# Side-chain swaps in a nanobody modelled against EutQ

A tryptophan on a strand of the ethanolamine utilization protein EutQ is the landmark of the site examined here, where aromatic side chains lie among charged ones. The binder is a 126-residue nanobody (VHH). All structures and effects on binding described here come from computation, not experiment.

Target sequence, possibly a single domain of EutQ: MTGVTVTKPSYSAAEDRDFGPAKIEHRTAGTALSKLGTYFMVFQEDFYSDPWQLQYEESIFVIKGQLRIREGDKVTVGDPGDLVVLPKGVIVEYGGDIGTEVVLSITPVNWRDEI

Starting nanobody: EVQLVESGGGLVQPGGSLRLSCAASGRTFLIQAMAWFRQAPGQEREFVAGIRWARGTTLYADSVRGRFTNSRDNSKNTLYLQMNSLRAEDTAVYYCAAYIGPVFVTQTDEEAYDYWGQGTLVTVSS

The two are predicted to dock like this:
């Protein structure tokens, strides 16, 4: 495929907040990457997403604000500069202060093909 | 994978009622939302009603609000659509759809949904 490329933020308007508290952009969609998917998220509401069981491995780097990952009664906090890691199979809810920005990566990005 | 099977369609008079069911099977633990869409002959498929699976929160198209009720039974992995005060313009094939994953999606956008049933025909006629 082609060599090194740059993708830029575009963030389409997020119209359905019933699925979770954040807007998200798949920043590697349409690129040559086949296994690694990278997303940017901005938290717009101060509540937790519904529980989701990860079908992939995930890392989340906190750019600004405060990320909170809830597993039942346990909450893991990520501050700016922290890296939060989520193994496949964990059941988590995503939360954060309004305005929190993170970049996250998952592998494999094509996990829907493998379940 | 997830399979969806609709049932409950049929012929009904204007003003009548009908209840559709959509039974989900397979890896149903992955389902985060489900929705009903419909397609009349010669028309594009359109959103009717959606539901967040865990919380049961529903969203309705304006054309059906107040007449249709979306609900689910988690123990049976079944989505229901209660259709009251039916009109001729409600005639369509009704499809059940399921969304997988935590990614934010526009609930009314048919391209967001990962799995689809084969449809059940509803005819509203005198």
């Amino acid at each position: 495929m082609t060599g090194v490329t740059v993708t830029k933020p575009s963030y389409s308007a997020a119209e359905d907040r019933d699925f979770g508290p954040a807007k998200i952009e798949h920043r590697t969609a349409g690129t040559a990457l086949s296994k690694l998917g990278t997303y940017f998220m901005v938290f717009q509401e101060d509540f937790y997403s519904d529980p989701w069981q990860l079908q992939y491995e995930e890392s989340i780097f906190v750019i600004k604000g405060q990320l909170r990952i809830r597993e039942g009664d346990k909450v893991t906090v990520g501050d700016p500069g922290d890296l939060v890691v989520l193994p496949k199979g964990v059941i988590v809810e995503y939360g954060g202060d309004i305005g929190t920005e993170v970049v996250l990566s998952i592998t494999p990005v094509n996990w829907r093909d493998e379940i | 994978e997830v399979q969806l099977v609709e049932s409950g369609g049929g012929l009904v008079q204007p003003g009548g009622s009908l209840r559709l069911s959509c039974a989900a099977s397979g890896r149903t633990f992955l389902i985060q939302a489900m929705a009903w869409f419909r397609q009349a002959p010669g028309q594009e498929r359109e959103f009717v009603a959606g539901i967040r699976w865990a919380r049961g929160t529903t969203l309705y198209a304006d054309s059906v609000r107040g007449r249709f009720t979306n609900s689910r039974d988690n123990s049976k992995n079944t989505l229901y659509l209660q259709m009251n005060s039916l009109r001729a313009e409600d005639t369509a094939v009704y499809y059940c759809a399921a969304y997988i994953g935590p990614v934010f999606v526009t609930q009314t956008d048919e391209e967001a949904y990962d799995y689809w049933g084969q449809g059940t025909l509803v005819t509203v006629s005198s």

Numbering is sequential along each chain and follows no antibody scheme. At the start, that tryptophan, Trp52, meets the binder's Leu30 and Gln32 in CDR1 and Pro102 in CDR3. CDR2 arginines pair with the target's Asp50, while CDR3 also reaches the target's Phe19 and its helical Trp111 and Arg112. Every swap is in the binder, and each mutant is compared with the parent, the best design up to that point.

## 1. G101S

G101S decreases predicted affinity. The binder's Gly101, in CDR3, only grazes the target's Trp52, Trp111 and Arg112, and with serine there the complex cannot be modelled reliably. The position may lack room for a side chain, or need a backbone shape that glycine adopts most easily.

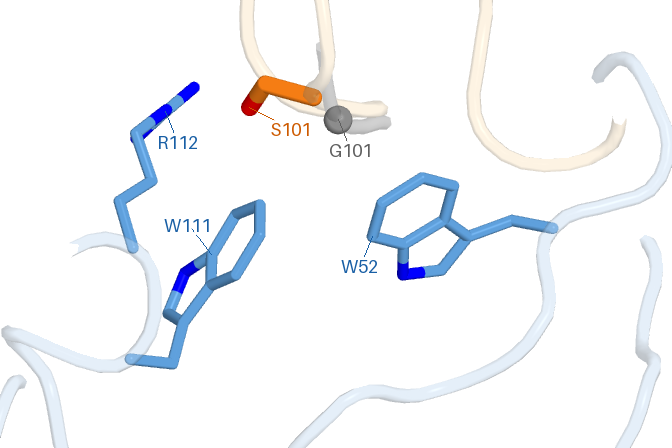
G101S near the target's Trp52, Trp111 and Arg112, with the old side chain in gray, the new one in orange and target residues in blue. The close-ups each come from a single predicted structure, whose polar contacts are dashed; a bond that most other predictions lack is treated as absent in the text.

## 2. G101Y/V105I

With G101Y/V105I, predicted affinity decreases sharply. No dependable pose emerges. The binder's Val105, also in CDR3, rests on the target's Phe19 in the parent, and isoleucine is a modest enlargement. Replacing glycine with tyrosine is the likelier problem, although the swaps are not separated.

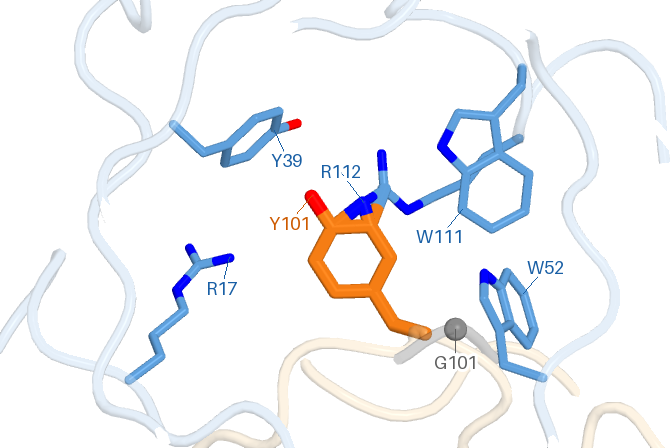
G101Y among the target's Trp52, Trp111 and Arg112.

## 3. V105W

V105W leaves predicted affinity about the same. The indole keeps valine's contact with the target's Phe19 and extends over Gly20, Pro21 and Ala22, while the binder's Val103 gains a backbone hydrogen bond with the target's Asp50. However, the binder's Leu30 leaves the target's Trp52, and its Ala33 and Arg52 leave Phe19, so gains and losses may cancel. The parent is kept.

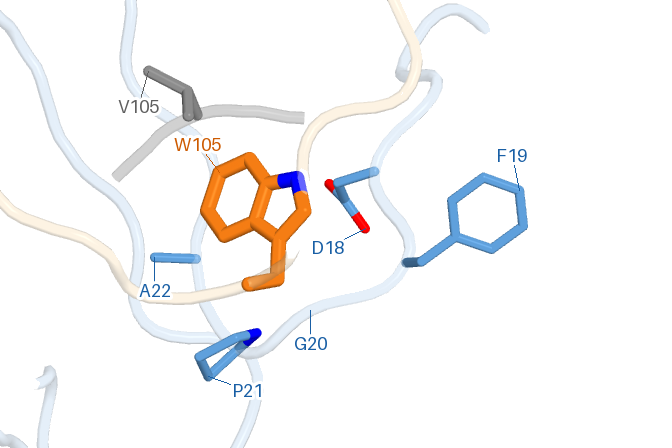
V105W beside the target's Phe19, Gly20, Pro21 and Ala22, with the old binder laid onto the new pose.

## 4. R52S

Predicted affinity is essentially unchanged by R52S. The binder's Arg52, in CDR2, lies against the target's Phe19 and forms a salt bridge with Asp50, whereas serine only brushes Asp50. That bridge appears dispensable, perhaps because the binder's Arg55 pairs with the same carboxylate.

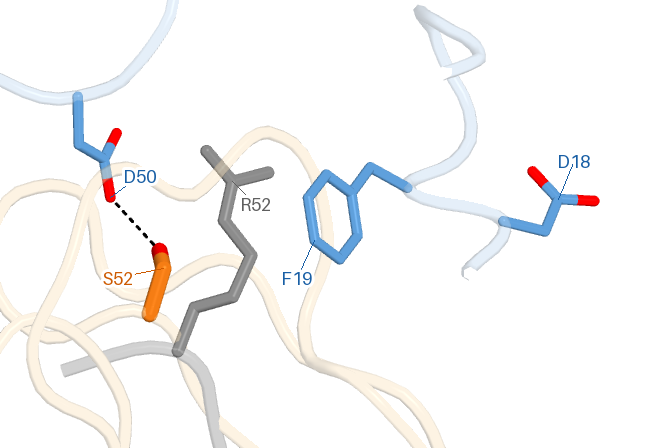
R52S near the target's Phe19 and Asp50.

## 5. R52S/Y99A

R52S/Y99A makes no appreciable difference to predicted affinity. Serine again gives up the salt bridge. In CDR3, the binder's Tyr99 scarcely reaches the target's Arg112, and alanine makes no lasting contact, suggesting that the ring contributes little.

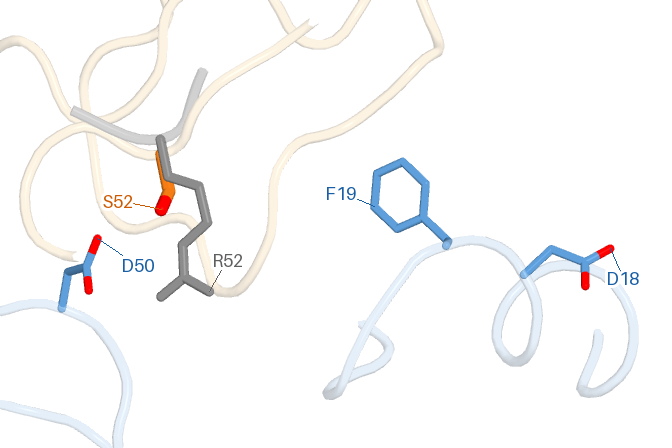
R52S, from the double mutant, near the target's Phe19 and Asp50.

## 6. R52F/P102L

Predicted affinity decreases for R52F/P102L. The mutant's placement is uncertain, so its contacts cannot be read. Phenylalanine cannot pair with the target's Asp50, but losing that bridge is tolerated with serine. Aromatic bulk may be responsible, or the loss of the binder's Pro102, which stiffens CDR3 against the target's Trp52.

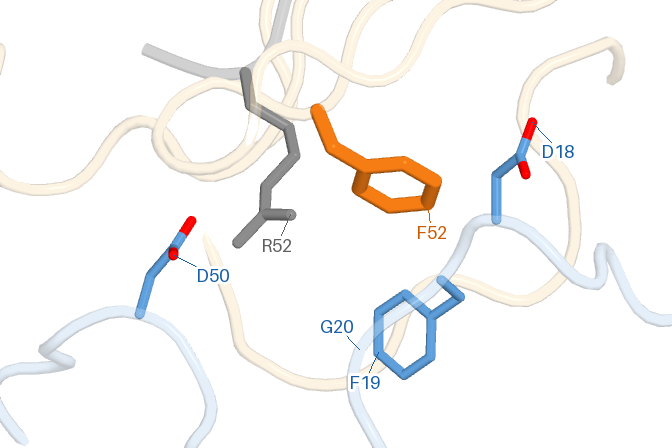
R52F beside the target's Phe19 and Asp50.

## 7. A33G/R52Y

A33G/R52Y also decreases predicted affinity. The binder's Ala33, in CDR1, and Arg52 both touch the target's Phe19 in the parent, but the mutant has no trustworthy pose. A ring may fit poorly at binder position 52, or glycine may loosen CDR1.

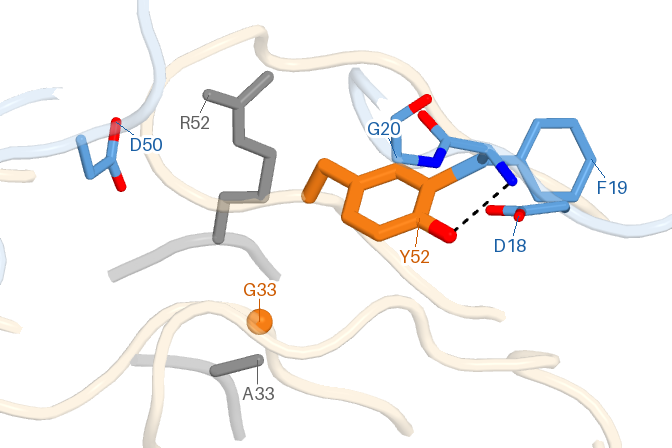
A33G/R52Y near the target's Phe19 and Asp50.

## 8. R55Y/P102Y

A large decrease in predicted affinity follows R55Y/P102Y. The swaps remove one of CDR2's salt bridges to the target's Asp50 and the proline lying on its Trp52, and no convincing complex results. Both mutants lacking the binder's Pro102 fare poorly, consistent with a need for its compact ring, though each carries another swap.

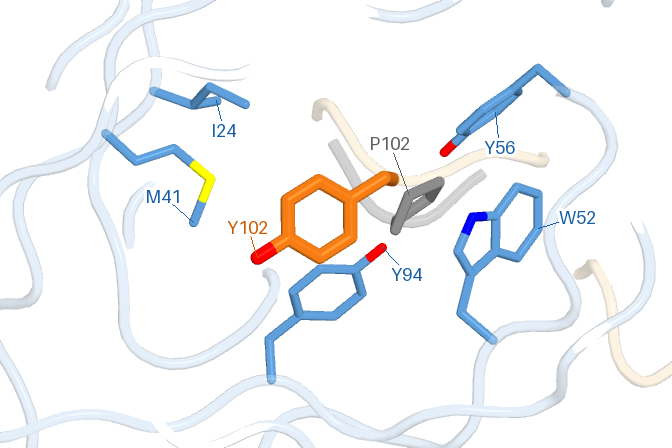
P102Y near the target's Trp52, Tyr56 and Tyr94.

## 9. I100V/G101S

For I100V/G101S, predicted affinity decreases. In the parent's CDR3, Ile100 leans on the target's Trp111 and hydrogen-bonds to Arg112 through its backbone. The mutant cannot be placed with assurance. Because G101S alone behaves similarly, this says little about valine.

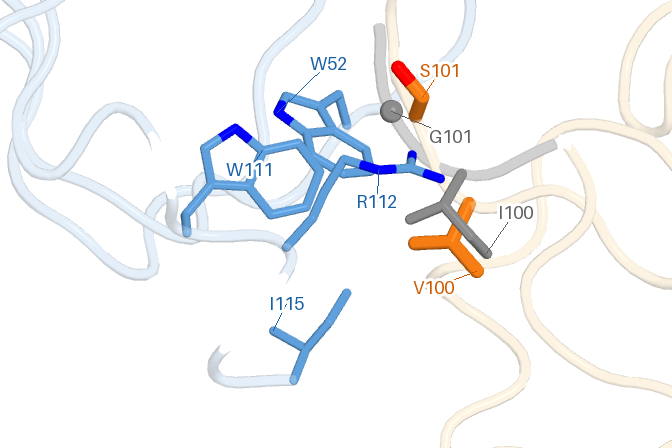
I100V/G101S beside the target's Trp52, Trp111 and Arg112.

## 10. L30I/Y99R

L30I/Y99R increases predicted affinity. Isoleucine keeps leucine's contacts with the target's Trp52, Gln55 and Ile115. Whereas tyrosine hardly meets the target, the binder's Arg99 lies along the target's Arg17. Their like charges are a potential cost, although arginines can stack through their flat guanidinium groups.

Elsewhere, the binder's Arg55 gains a salt bridge with the target's Glu93 and a hydrogen bond to the backbone of Ser49. The binder's Pro102 also settles on the target's Phe19, which its Ala33 and Arg52 vacate. Neither swap can be credited alone, and both pass into the new parent.

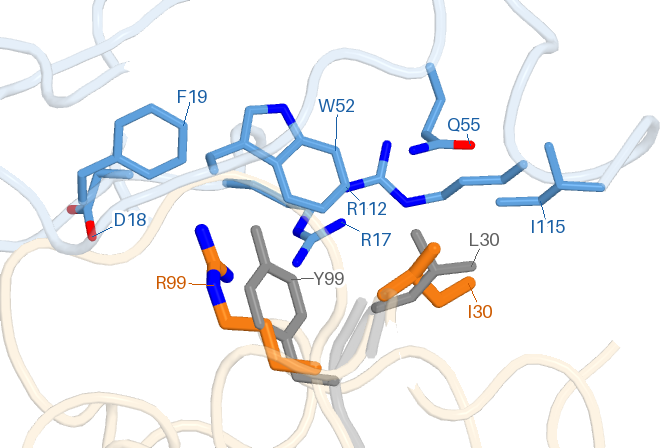
L30I/Y99R with the target's Arg17, Trp52, Gln55 and Ile115.

## 11. I100V

Predicted affinity increases with I100V. Valine retains isoleucine's packing on the target's Trp111 and Arg112, and its backbone now hydrogen-bonds to Arg17. The binder's Arg27 gains hydrogen bonds to the target's Gln55 and the backbone of Trp111, and the binder's Glu1 pairs its backbone with that of the target's Glu114. The shorter side chain may let the nanobody sit closer. Valine is carried forward, and its effect here, albeit in a different parent, points to G101S as the liability in mutant 9.

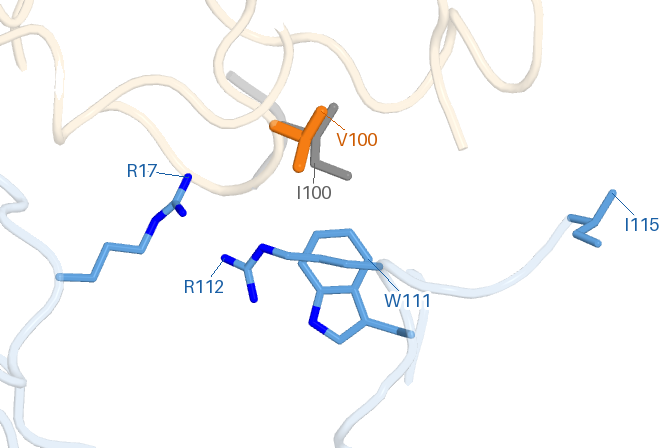
I100V beside the target's Arg17, Trp111 and Arg112.

## 12. V105R/A112E

V105R/A112E decreases predicted affinity steeply. In this parent, the binder's Val105 lies on the target's Pro21 and Phe47, but arginine only skims Asp16 and Arg17. Glutamate at binder position 112, in CDR3, loses alanine's faint contact with the target's Arg17 and finds no steady partner. The binder's Phe104 also leaves the target's Ala22 and Met41. The loop seems to trade nonpolar packing for charges that go unpaired.

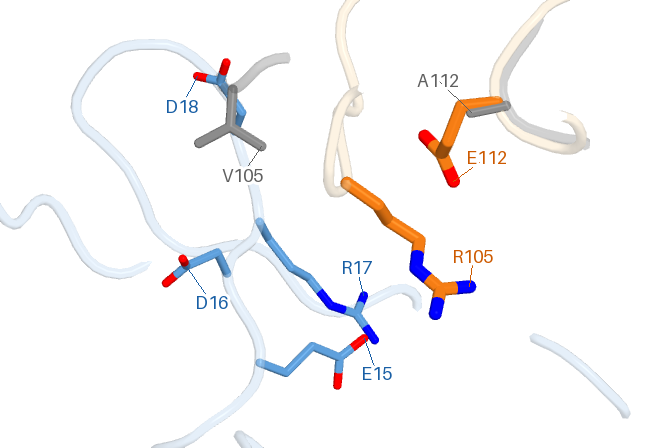
V105R/A112E near the target's Asp16 and Arg17, with the old binder laid onto the new pose.

## 13. I30L/V103G

Predicted affinity decreases greatly with I30L/V103G. The parent's Ile30 touches the target's Trp52 and Gln55, and its Val103 shares a backbone hydrogen bond with the target's Asp50. The mutant yields no reliable pose. Glycine could still make that bond, but may leave CDR3 too flexible to hold it, and the return to leucine may also contribute.

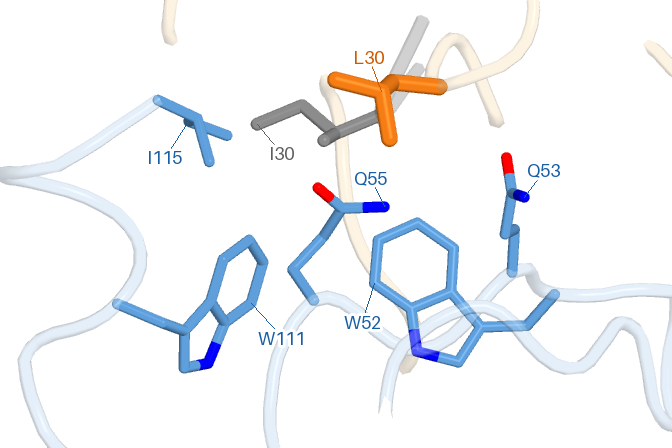
I30L near the target's Trp52, Gln55 and Ile115.

## 14. F104G/V105R

F104G/V105R increases predicted affinity. The binder's Phe104 fills a broad, largely nonpolar patch that includes the target's Phe19, Met41, Phe43, Phe47 and Tyr94, and glycine gives up nearly all of this. In exchange, the binder's Arg105 forms a salt bridge with the target's Glu45, and its Pro102 gains a backbone hydrogen bond with the target's Gly20. The binder's Glu1 adds contacts with the target's Arg112 and Asp113.

Arg105 finds no such partner in mutant 12, so removing the neighboring ring may free CDR3 to reach the glutamate, although the absence of A112E could also matter. Both swaps join the parent.

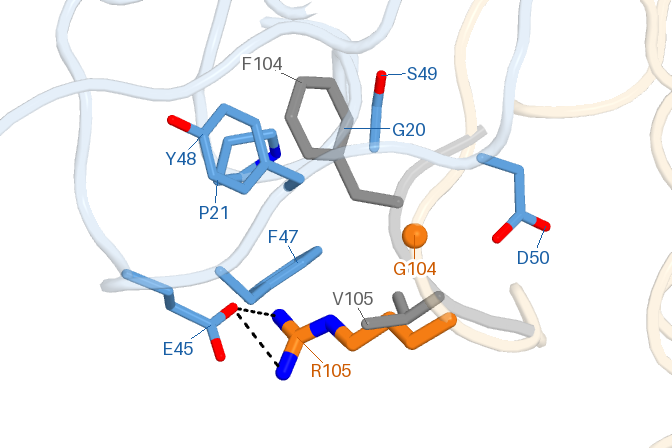
F104G/V105R beside the target's Gly20, Glu45, Phe47 and Asp50.

## 15. R27H/I30L

R27H/I30L brings a large decrease in predicted affinity. The binder's Arg27, in CDR1, hydrogen-bonds to the target's Gln55 and forms a salt bridge with Glu114. Histidine, shorter and mostly neutral, keeps only the contact with Ile115. The binder's Glu1 also trades its backbone bonds to the target's Arg112 and Glu114 for one to Ile115. Leucine preserves isoleucine's contacts, so arginine's loss is the more evident explanation, though I30L is never tested alone.

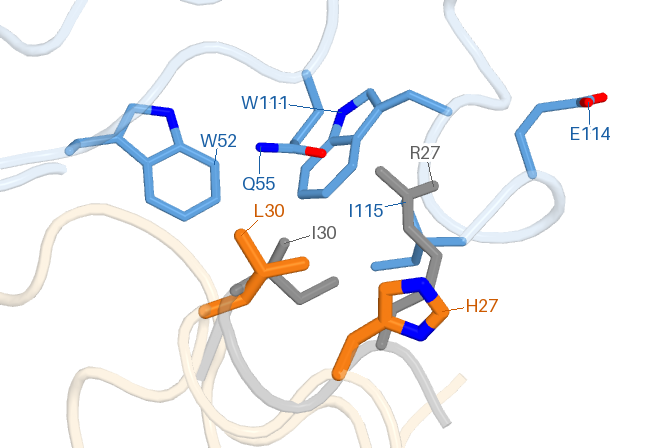
R27H/I30L near the target's Trp52, Gln55, Glu114 and Ile115.

## 16. G101N/D114F

With G101N/D114F, predicted affinity decreases substantially. The binder's Asp114, in CDR3, forms salt bridges with the target's Arg17 and Arg112, which phenylalanine cannot do, and asparagine adds bulk beside the target's Trp52 and Trp111. The mutant's position is unresolved, and either swap could account for the result.

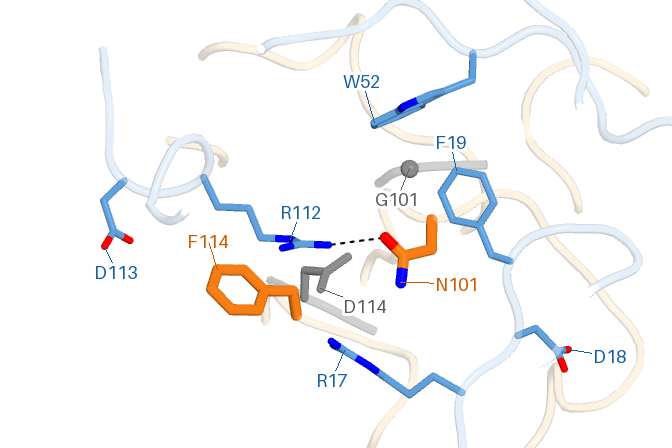
G101N/D114F near the target's Arg17, Trp52 and Arg112.

## The best design and what the site favors

The best design is mutant 14, which carries L30I/Y99R/I100V/F104G/V105R. Its predicted affinity is far higher than that of the starting nanobody, and its interface is modelled with moderate confidence.

Final nanobody: EVQLVESGGGLVQPGGSLRLSCAASGRTFIIQAMAWFRQAPGQEREFVAGIRWARGTTLYADSVRGRFTNSRDNSKNTLYLQMNSLRAEDTAVYYCAARVGPVGRTQTDEEAYDYWGQGTLVTVSS

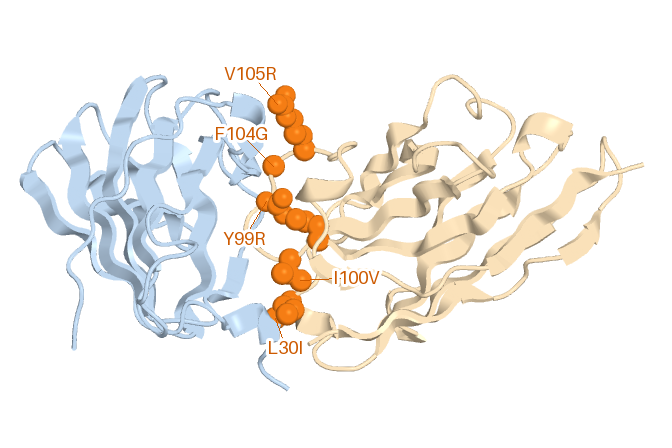
The whole final complex, with the target in pale blue, the binder in pale orange and side chains that differ from the start as orange spheres.

The predictions favor compact binder residues against the target's aromatics: Ile30 on Trp52, Val100 on Trp111, and Pro102 on Phe19, Trp52 and Tyr94. Gly101 appears best left alone, since every mutant replacing it loses predicted affinity. Backbone hydrogen bonds tie the binder's Val100, Pro102 and Val103 to the target's Arg17, Gly20 and Asp50, respectively.

Around this core, the models mostly favor complementary charge. The binder's Arg27 pairs with the target's Glu114, its Arg55 and more dispensable Arg52 with Asp50, and its Arg105, alongside Gly104, with Glu45. The binder's Asp114 serves the target's Arg17 and Arg112, which may help accommodate the binder's Arg99 nearby.

The predictions argue against a side chain at binder position 101 and, less firmly because the swaps come in pairs, against rings at 52, bulk at 102, glycine at 103, unpaired charges in CDR3 and loss of Arg27 or Asp114. Broader nonpolar contact alone does not raise predicted affinity here, and a close fit with well-paired polar groups appears to matter more.